# Side-chain changes in a minibinder for an ArsR family regulator

A phenylalanine near the N terminus marks this largely helical site on an ArsR family transcriptional regulator from Anoxynatronum, with leucines, histidines and a tyrosine making up much of the surrounding surface. The binder is a helical protein of 90 residues.

Target sequence, possibly one domain of the protein: MDGLFKTLGDQNRLRMINLLRKSKLCVCEMEVILNTTQSNVSRHLARLRSENVITYEKKAQWIYYSIHEDFIKKHHLLFKYLEDFMDQEPLYQDDLKRLQEYESSGENCETLKRHEKKIFAS

Starting binder: NQKLKQKELRIKLFLAYLADYIKTNAKLSKKEKKDALNILKKILRAFAKLGKKLEKYADKLMKIAEEAKDEEEFYKKGIKYLKKILKENQ

Structure prediction before any mutation:
């Protein structure tokens, strides 16, 4: 049981939980919204998956992450507390604002990948 | 005070986990559930009085979580220690 509390006590992982409770996102999208690296996102997602906090689904060539419904069912009060905590903190509020801005941009996993290819073509 | 804030988060996560366990545990009587939840409420109200002791209490609670064989042992040892915290901070 110790693994869960250490997992949820990390700011970087809470920032990802905060986004994923609102939208299904791929790694590239979380990189952009959180302004971080692929390796950082992937490492924290792996830890969240190991504790069954998040799940994923494949749509076409992309993997989208979301909060695991079974986690919310089993840990209802725990998850509500996390949401209340994040809703009151400026860091997580700012991340949700960036998520809304991103979702209004028309970008998606495919368009973000195309931007990477253009950078490498130079 | 990021270190103190992190310790507070850990304790509150511990309490929230216990609250979920207590509310859904069919083996606990209505009175037992009420008494256990009241202990959690008293800990939350006493939170400001914990001060410098917060780190010690958080560390012990995390050790209980690590060493518990199952949720029943986690609950029994967790509640016992929370009662001790209340007694120490009357």
């Amino acid at each position: 049981m110790d693994g869960l509390f250490k997992t949820l006590g990390d700011q970087n992982r809470l920032r990802m939980i905060n986004l994923l409770r609102k939208s299904k996102l791929c790694v590239c999208e979380m990189e952009v919204i959180l302004n971080t690296t692929q390796s950082n996102v992937s490492r924290h997602l792996a830890r969240l998956r190991s504790e069954n906090v998040i799940t994923y689904e494949k749509k076409a060539q992309w993997i989208y992450y979301s909060i695991h419904e079974d986690f919310i069912k089993k840990h209802h009060l725990l998850f509500k507390y996390l949401e209340d905590f994040m809703d009151q903190e400026p860091l997580y509020q700012d991340d949700l604002k960036r998520l809304q801005e991103y979702e209004s941009s028309g970008e998606n996993c495919e368009t973000l990948k195309r931007h990477e290819k253009k950078i490498f073509a130079s | 005070n990021q270190k103190l804030k992190q310790k507070e988060l850990r304790i509150k996560l511990f309490l929230a986990y216990l609250a979920d366990y207590i509310k859904t545990n069919a083996k606990l009587s209505k009175k037992e559930k009420k008494d256990a939840l009241n202990i959690l409420k008293k800990i939350l109200r006493a939170f400001a009085k914990l001060g410098k002791k917060l780190e010690k209490y958080a560390d012990k609670l995390m050790k209980i979580a690590e060493e518990a064989k199952d949720e029943e042992e986690f609950y029994k040892k967790g509640i016992k220690y929370l009662k001790k915290i209340l007694k120490e901070n009357q």

Nothing here is measured; every structure and outcome is a computed prediction. Each round mutates the incumbent, the best design so far, and is judged against it.

## 1. Tyr17 to Phe

Binder Tyr17, in helix 1, lies against target Met1, Leu4, Phe5 and His75. For binding to the target, the mutation to Phe is predicted to be very harmful. The variant cannot be placed reliably, so its contacts are unknown. Only the hydroxyl is removed, suggesting that a ring alone is insufficient here.

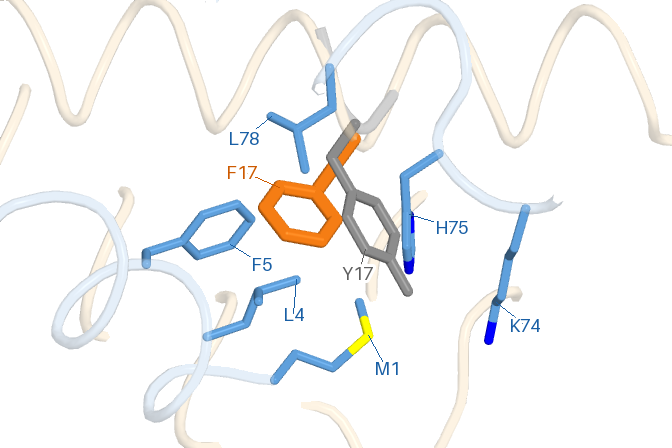
Tyr17 to Phe, overlaid on the incumbent's pose near target Met1, Leu4, Phe5 and His75, with the old side chain gray, the new one orange and target residues blue. Only one of the repeated predictions is pictured each time, with dashes for its possible hydrogen bonds; the text follows the consensus of the predictions, so the two can differ.

## 2. Glu71 to Ser

Binder Glu71, in helix 4, forms a salt bridge with target Lys74. Introduced into the binder, Ser gives a predicted affinity that is severely compromised. It only grazes target Met1, and binder Glu66 no longer sits near the like charge of target Asp2. Serine probably lacks the reach and charge to engage the lysine.

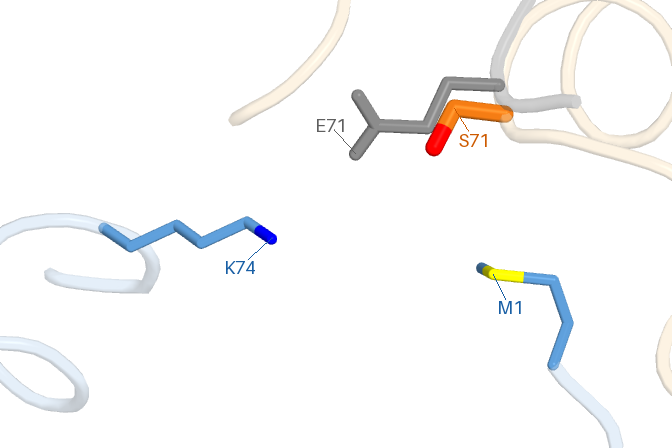
Glu71 to Ser, with target Met1 and Lys74.

## 3. Lys5 to Phe and Ala65 to Leu

Binder Lys5, in helix 1, pairs with target Glu89, while Ala65, in helix 3, rests against target Met1 and Phe5. The two mutations yield a binder expected to grip far less firmly than the incumbent. The new phenylalanine trades the salt bridge for contact with target Phe85. Leu65 additionally reaches target Asp2, but binder Phe74 loses target Phe5. Either mutation could be responsible.

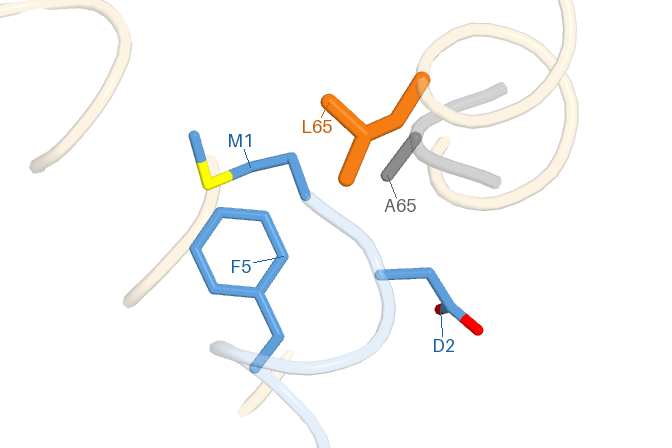
Ala65 to Leu, with target Met1, Asp2 and Phe5.

## 4. Asp20 to Tyr

Binder Asp20, in helix 1, contacts target His75, His76 and Leu77 and hydrogen-bonds to the backbone of His76, Leu77 and Leu78. With Tyr here, the binder is predicted to hold the target much less firmly, and no dependable pose emerges. The carboxylate appears to cap the exposed amides at the start of a target helix, a role a bulky ring is unlikely to fill.

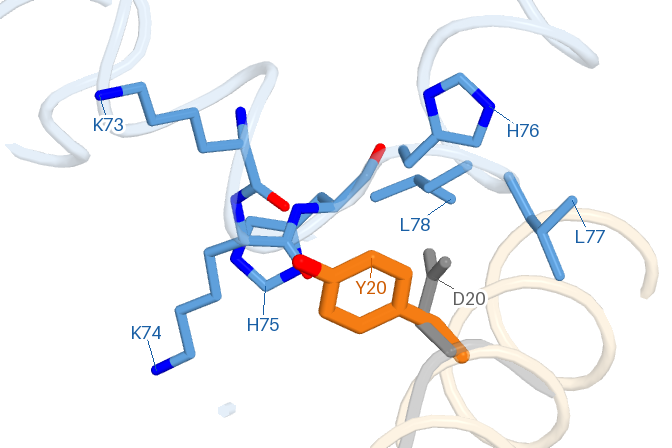
Asp20 to Tyr, overlaid on the incumbent's pose beside target His75, His76, Leu77 and Leu78.

## 5. Glu71 to His

Histidine replaces the binder's salt-bridge partner for target Lys74. With this mutation, computed binding comes out far weaker than for the incumbent. His71 settles against target Met1. Binder Arg10 gains a hydrogen bond to the backbone of target Gly9, while Asp20 loses target His75. The new contacts apparently do not compensate for those given up.

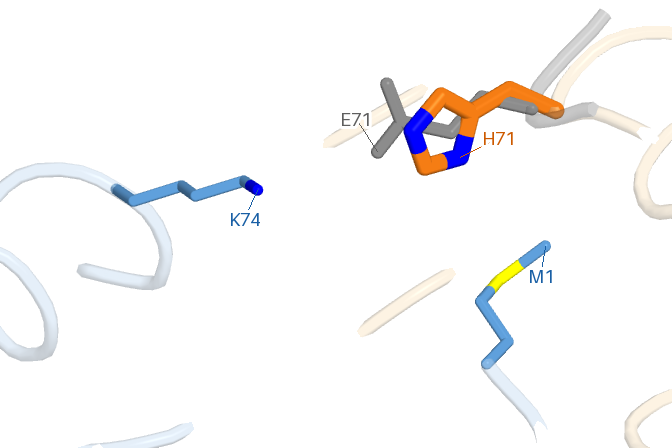
Glu71 to His, with target Met1 and Lys74.

## 6. Lys23 to Glu

Binder Lys23, in helix 1, lies along target Leu77. For binding to the target, the charge reversal is predicted to be harmful. Glu23 hardly reaches the leucine. Lysine may suit this spot because it combines a long hydrocarbon stem with a positive tip.

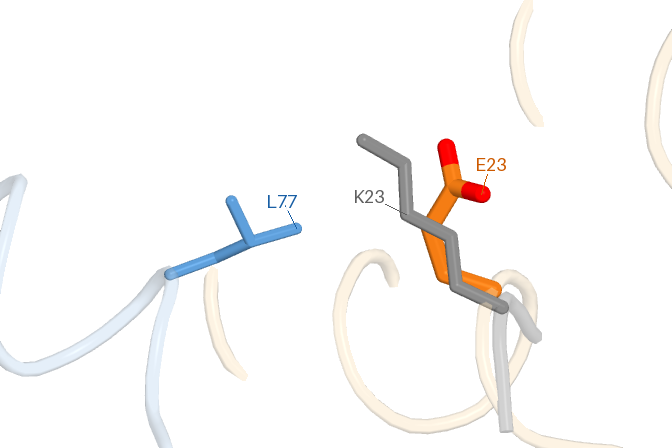
Lys23 to Glu, with target Leu77.

## 7. Glu71 to Gln and Phe74 to Leu

In binder helix 4, Glu71 pairs with target Lys74, and Phe74 covers target Met1 and Phe5. Introduced together, Gln and Leu give a modelled affinity that is roughly conserved, and neither is carried forward.

Gln71 brushes the lysine and Leu74 retains only Met1. Binder Leu13 also loses target Phe5, while Ala65 gains backbone-to-backbone hydrogen bonds with target Met1 and Asp2. Gains may offset losses, but in this combination the salt bridge appears dispensable.

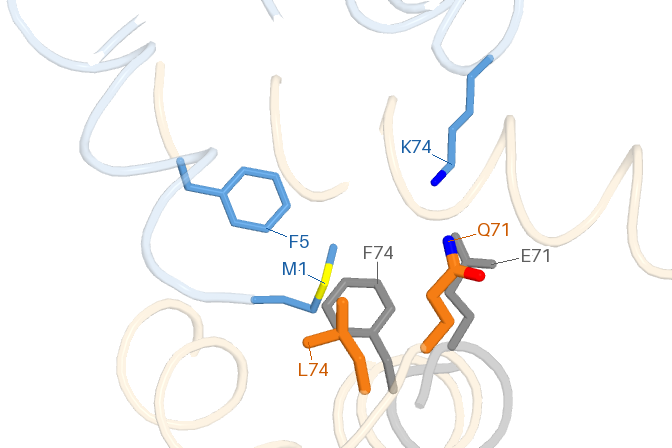
Glu71 to Gln and Phe74 to Leu, with target Met1, Phe5 and Lys74.

## 8. Lys5 to Leu

Leucine replaces the binder lysine that bridges to target Glu89. The mutation yields a binder predicted to grip about as firmly as the incumbent, which stays in place. Leu5 makes only glancing contact with target Phe85. The salt bridge probably contributes little, as is common for exposed ion pairs.

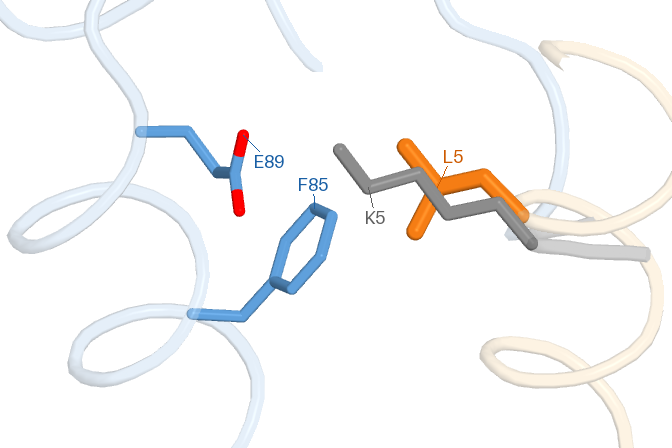
Lys5 to Leu, with target Phe85 and Glu89.

## 9. Tyr17 to Asn

A small amide replaces the binder ring that spans target Met1, Leu4, Phe5 and His75. With Asn17, the binder is expected to hold the target far less firmly, and its position is uncertain. Taken with round 1, this suggests that the site needs both the bulk of tyrosine and its polar tip.

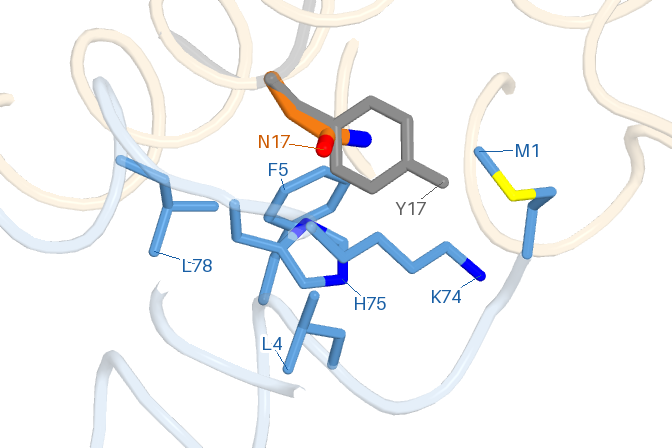
Tyr17 to Asn, with target Met1, Leu4, Phe5 and His75.

## 10. Ala65 to Leu

Binder Ala65, next to target Met1 and Phe5, is now mutated alone. With Leu, predicted binding comes out weaker than for the incumbent. Both contacts persist, but binder Phe74 again loses target Phe5, suggesting that the larger side chain crowds its neighbour. The steeper drop in round 3 hints that Lys5 to Phe adds its own cost there.

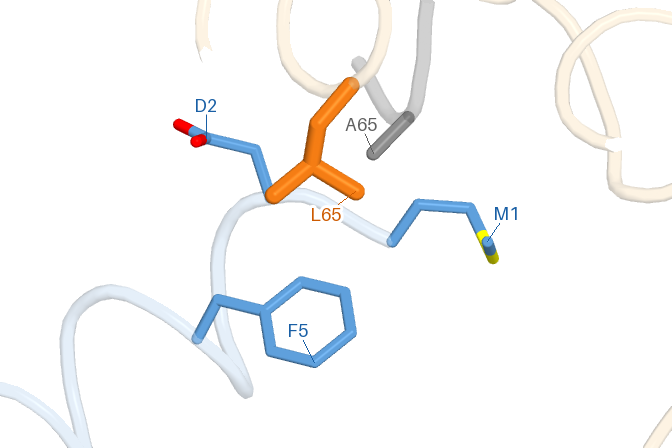
Ala65 to Leu, with target Met1, Asp2 and Phe5.

## 11. Ala19 to Trp and Met62 to Leu

Binder Ala19, in helix 1, skims target Leu77, and Met62, in helix 3, contacts target Phe5. For binding to the target, the pair of mutations is predicted to be very harmful. Trp19 leans on Leu77, which binder Lys23 loses. Leu62 keeps Phe5, and binder Tyr17 gains target Leu78. The indole may displace the lysine, although the two mutations' effects cannot be separated.

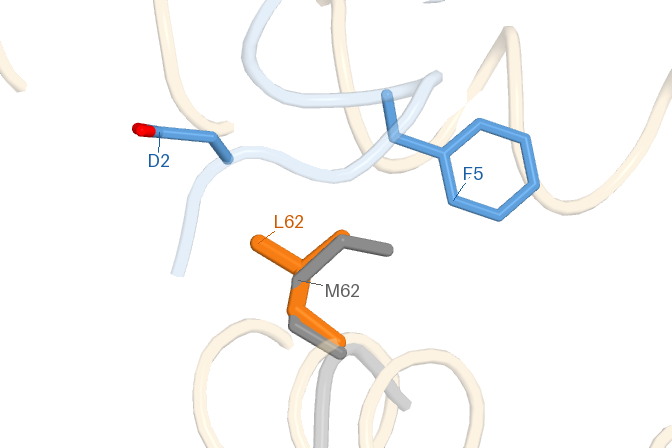
Met62 to Leu, with target Asp2 and Phe5.

## 12. Gln6 to Ala and Glu71 to Asn

Binder Gln6, in helix 1, hydrogen-bonds to the backbone of target Gly9, and Glu71 pairs with target Lys74. Introduced into the binder, Ala and Asn give a computed affinity that is greatly reduced.

Both polar links disappear, leaving Ala6 faintly touching Gly9 and Asn71 grazing target Met1. Binder Leu9 loses target Tyr81, and Glu66 exchanges its contact with target Asp2 for a salt bridge to target Lys6. Either shortened side chain could contribute to the decline.

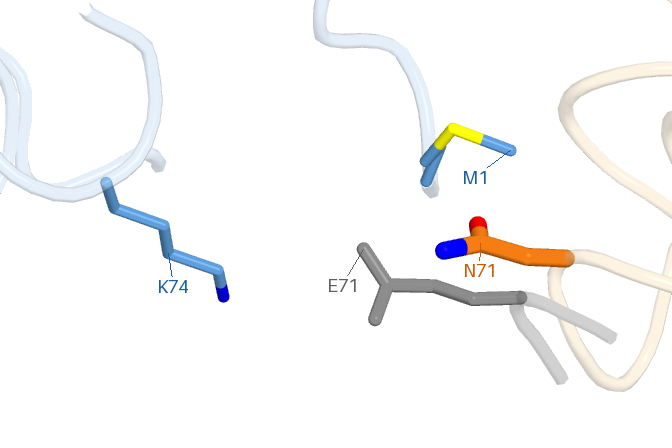
Glu71 to Asn, with target Met1 and Lys74.

## 13. Glu71 to Ala

Alanine removes the binder carboxylate facing target Lys74. This yields a binder predicted to grip less firmly than the incumbent. Ala71 scarcely meets target Met1, while binder Tyr17 gains target Leu78 and Ala65 gains a backbone hydrogen bond to target Asp2. These additions, or alanine's preference for helices, might explain why the penalty is milder than with Ser or His.

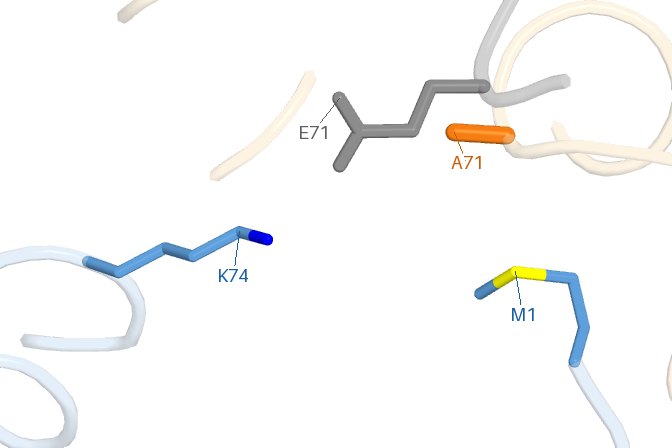
Glu71 to Ala, with target Met1 and Lys74.

## 14. Asp20 to Tyr and Lys23 to Met

Binder Asp20 bonds to the target backbone from His76 to Leu78, and Lys23 flanks target Leu77. With both mutations, the modelled binder holds the target much less firmly.

Tyr20 contacts Leu77 without the hydrogen bonds, and Met23 is almost out of reach of it. Binder Leu9 loses target Tyr81 and Tyr17 loses target Leu4, while Arg10 bonds to the backbone of target Gly9. Given round 4, Tyr20 could account for the result by itself.

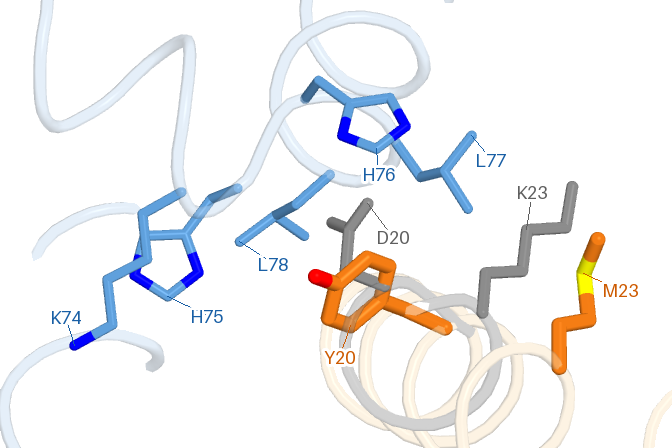
Asp20 to Tyr and Lys23 to Met, with target His75, His76, Leu77 and Leu78.

## 15. Leu13 to Ile and Glu67 to Asp

Binder Leu13, in helix 1, sits among target Phe5, Leu8, Leu78, Tyr81 and Leu82, whereas Glu67, in helix 3, has no persistent target contact. With these mutations, predicted binding comes out stronger than for the incumbent, and both are carried forward.

Ile13 keeps all those partners except Tyr81, and Asp67 likewise makes no lasting contact. Isoleucine's branching may fit the hydrophobic patch better, but the contacts do not explain the gain, and neither mutation is tested alone.

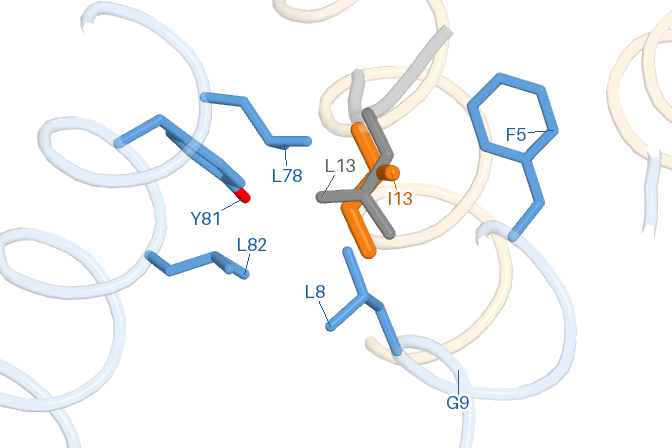
Leu13 to Ile, with target Phe5, Leu8, Leu78, Tyr81 and Leu82.

## 16. Ala65 to Asn

In the new incumbent, binder Ala65 contacts target Phe5. For binding to the target, Asn here is predicted to be very harmful. It adds contact with target Met1 and a hydrogen bond to the backbone of target Asp2, and binder Glu66 gains a salt bridge to target Lys6. These gains leave the loss unexplained, but with round 10 the result suggests that the position needs a small side chain.

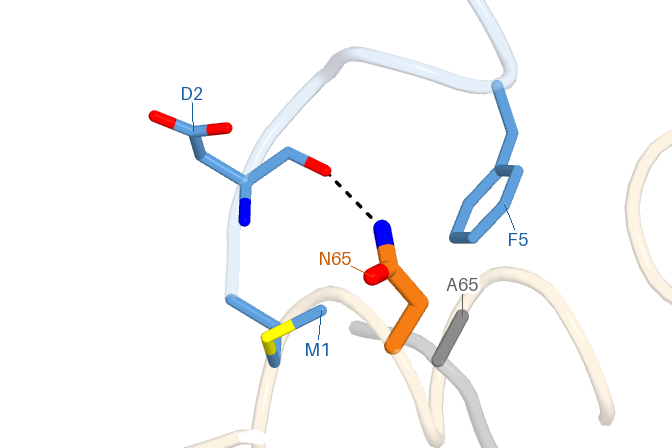
Ala65 to Asn, with target Met1, Asp2 and Phe5.

## 17. Ile13 to Val and Glu71 to Lys

Binder Ile13 contacts target Phe5, Leu8, Leu78 and Leu82, and Glu71 now rests against target Met1. Introduced together, Val and Lys give a predicted affinity that is severely compromised.

Val13 retains only Phe5 and Leu8, and Lys71 just brushes Met1. Binder Leu9 shifts from target Tyr81 to Gly9 and Leu14, and Arg10 bonds to the Gly9 backbone. Binder Lys5 loses target Glu89, and Asp20 loses target His75. An underfilled hydrophobic patch and repulsion from target Lys74 are both plausible causes.

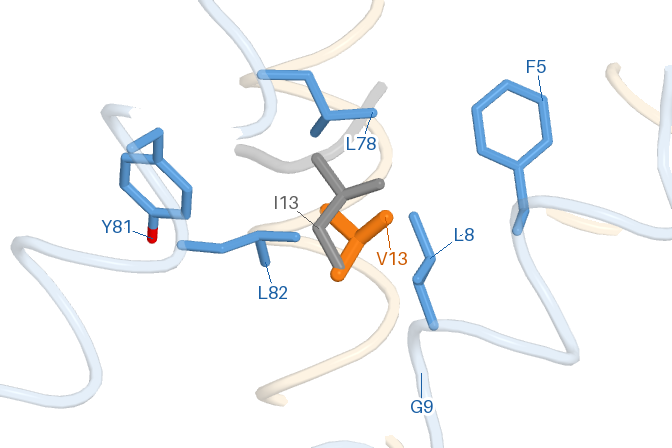
Ile13 to Val, with target Phe5, Leu8, Leu78 and Leu82.

## 18. Lys23 to Leu

Leucine replaces the binder lysine alongside target Leu77. The mutation yields a binder expected to grip less firmly than the incumbent. Leu23 keeps the contact, so hydrophobic packing alone seems insufficient. As with Glu23, the missing length or positive charge may matter.

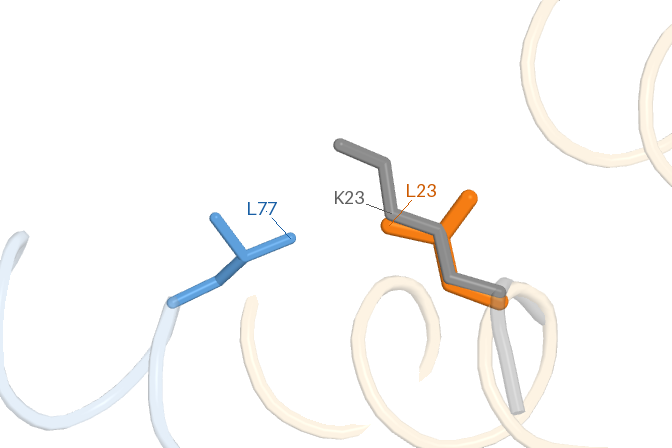
Lys23 to Leu, with target Leu77.

## 19. Ala16 to His

Binder Ala16, in helix 1, touches target Leu78. With His here, the binder is predicted to hold the target more firmly, and the mutation is kept. The imidazole retains Leu78 and extends to target Leu77 and Tyr81, probably filling space that a methyl group leaves open.

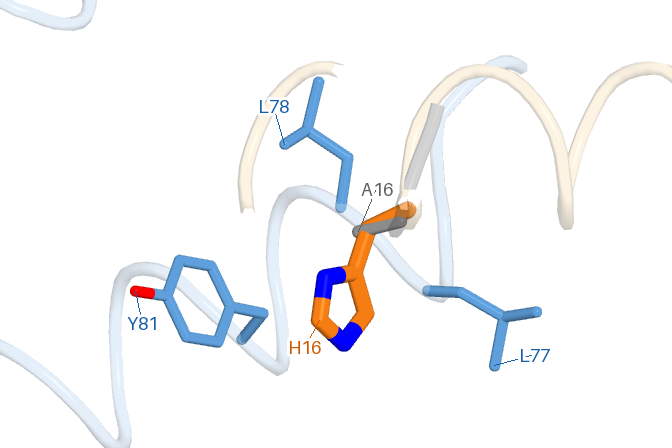
Ala16 to His, with target Leu77, Leu78 and Tyr81.

## The best design

The best design carries Leu13 to Ile, Ala16 to His and Glu67 to Asp. It is predicted to bind far better than the starting binder, with a confidently modelled interface.

Final binder: NQKLKQKELRIKIFLHYLADYIKTNAKLSKKEKKDALNILKKILRAFAKLGKKLEKYADKLMKIAEDAKDEEEFYKKGIKYLKKILKENQ

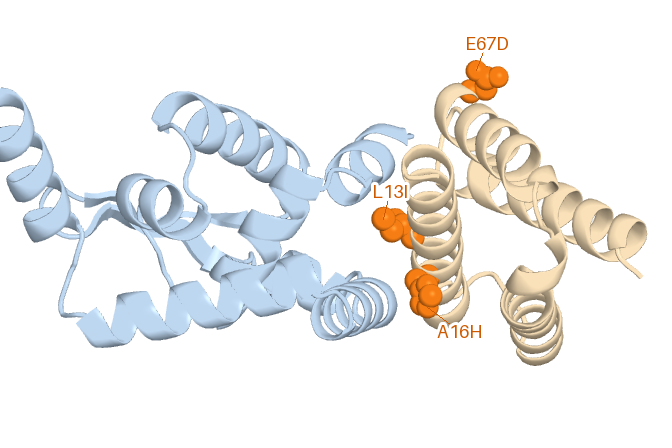
The final complex, with the target pale blue, the binder pale orange and side chains that differ from the start as orange spheres.

## What this target wants from a binder

The predictions favor an interface carried mainly by binder helix 1. Tyr17 spans the target's N-terminal residues and His75, and neither Phe nor Asn substitutes for it. Asp20 supplies a compact hydrogen-bond acceptor for the target backbone from His76 to Leu78, where Tyr is disfavored. Position 13 appears to suit an aliphatic side chain long enough to reach target Leu78 and Leu82, with Ile favored in company with Asp67. Position 16 benefits from a histidine ring against target Leu77, Leu78 and Tyr81, and position 23 prefers Lys to Glu or Leu.

Around target Met1 and Phe5, the predictions favor a small Ala65 alongside binder Met62 and Phe74, and disfavor enlarging it to Leu or Asn. Position 71 is best left as Glu, even though its salt bridge does not persist in the final model. Ser, His and Ala are disfavored there, while Gln is tolerated together with Leu74. Binder position 5 accepts Lys or Leu. Added contacts are not enough in themselves, and the predictions favor filling open space while preserving the existing hydrophobic fit and the Asp20 hydrogen bonds.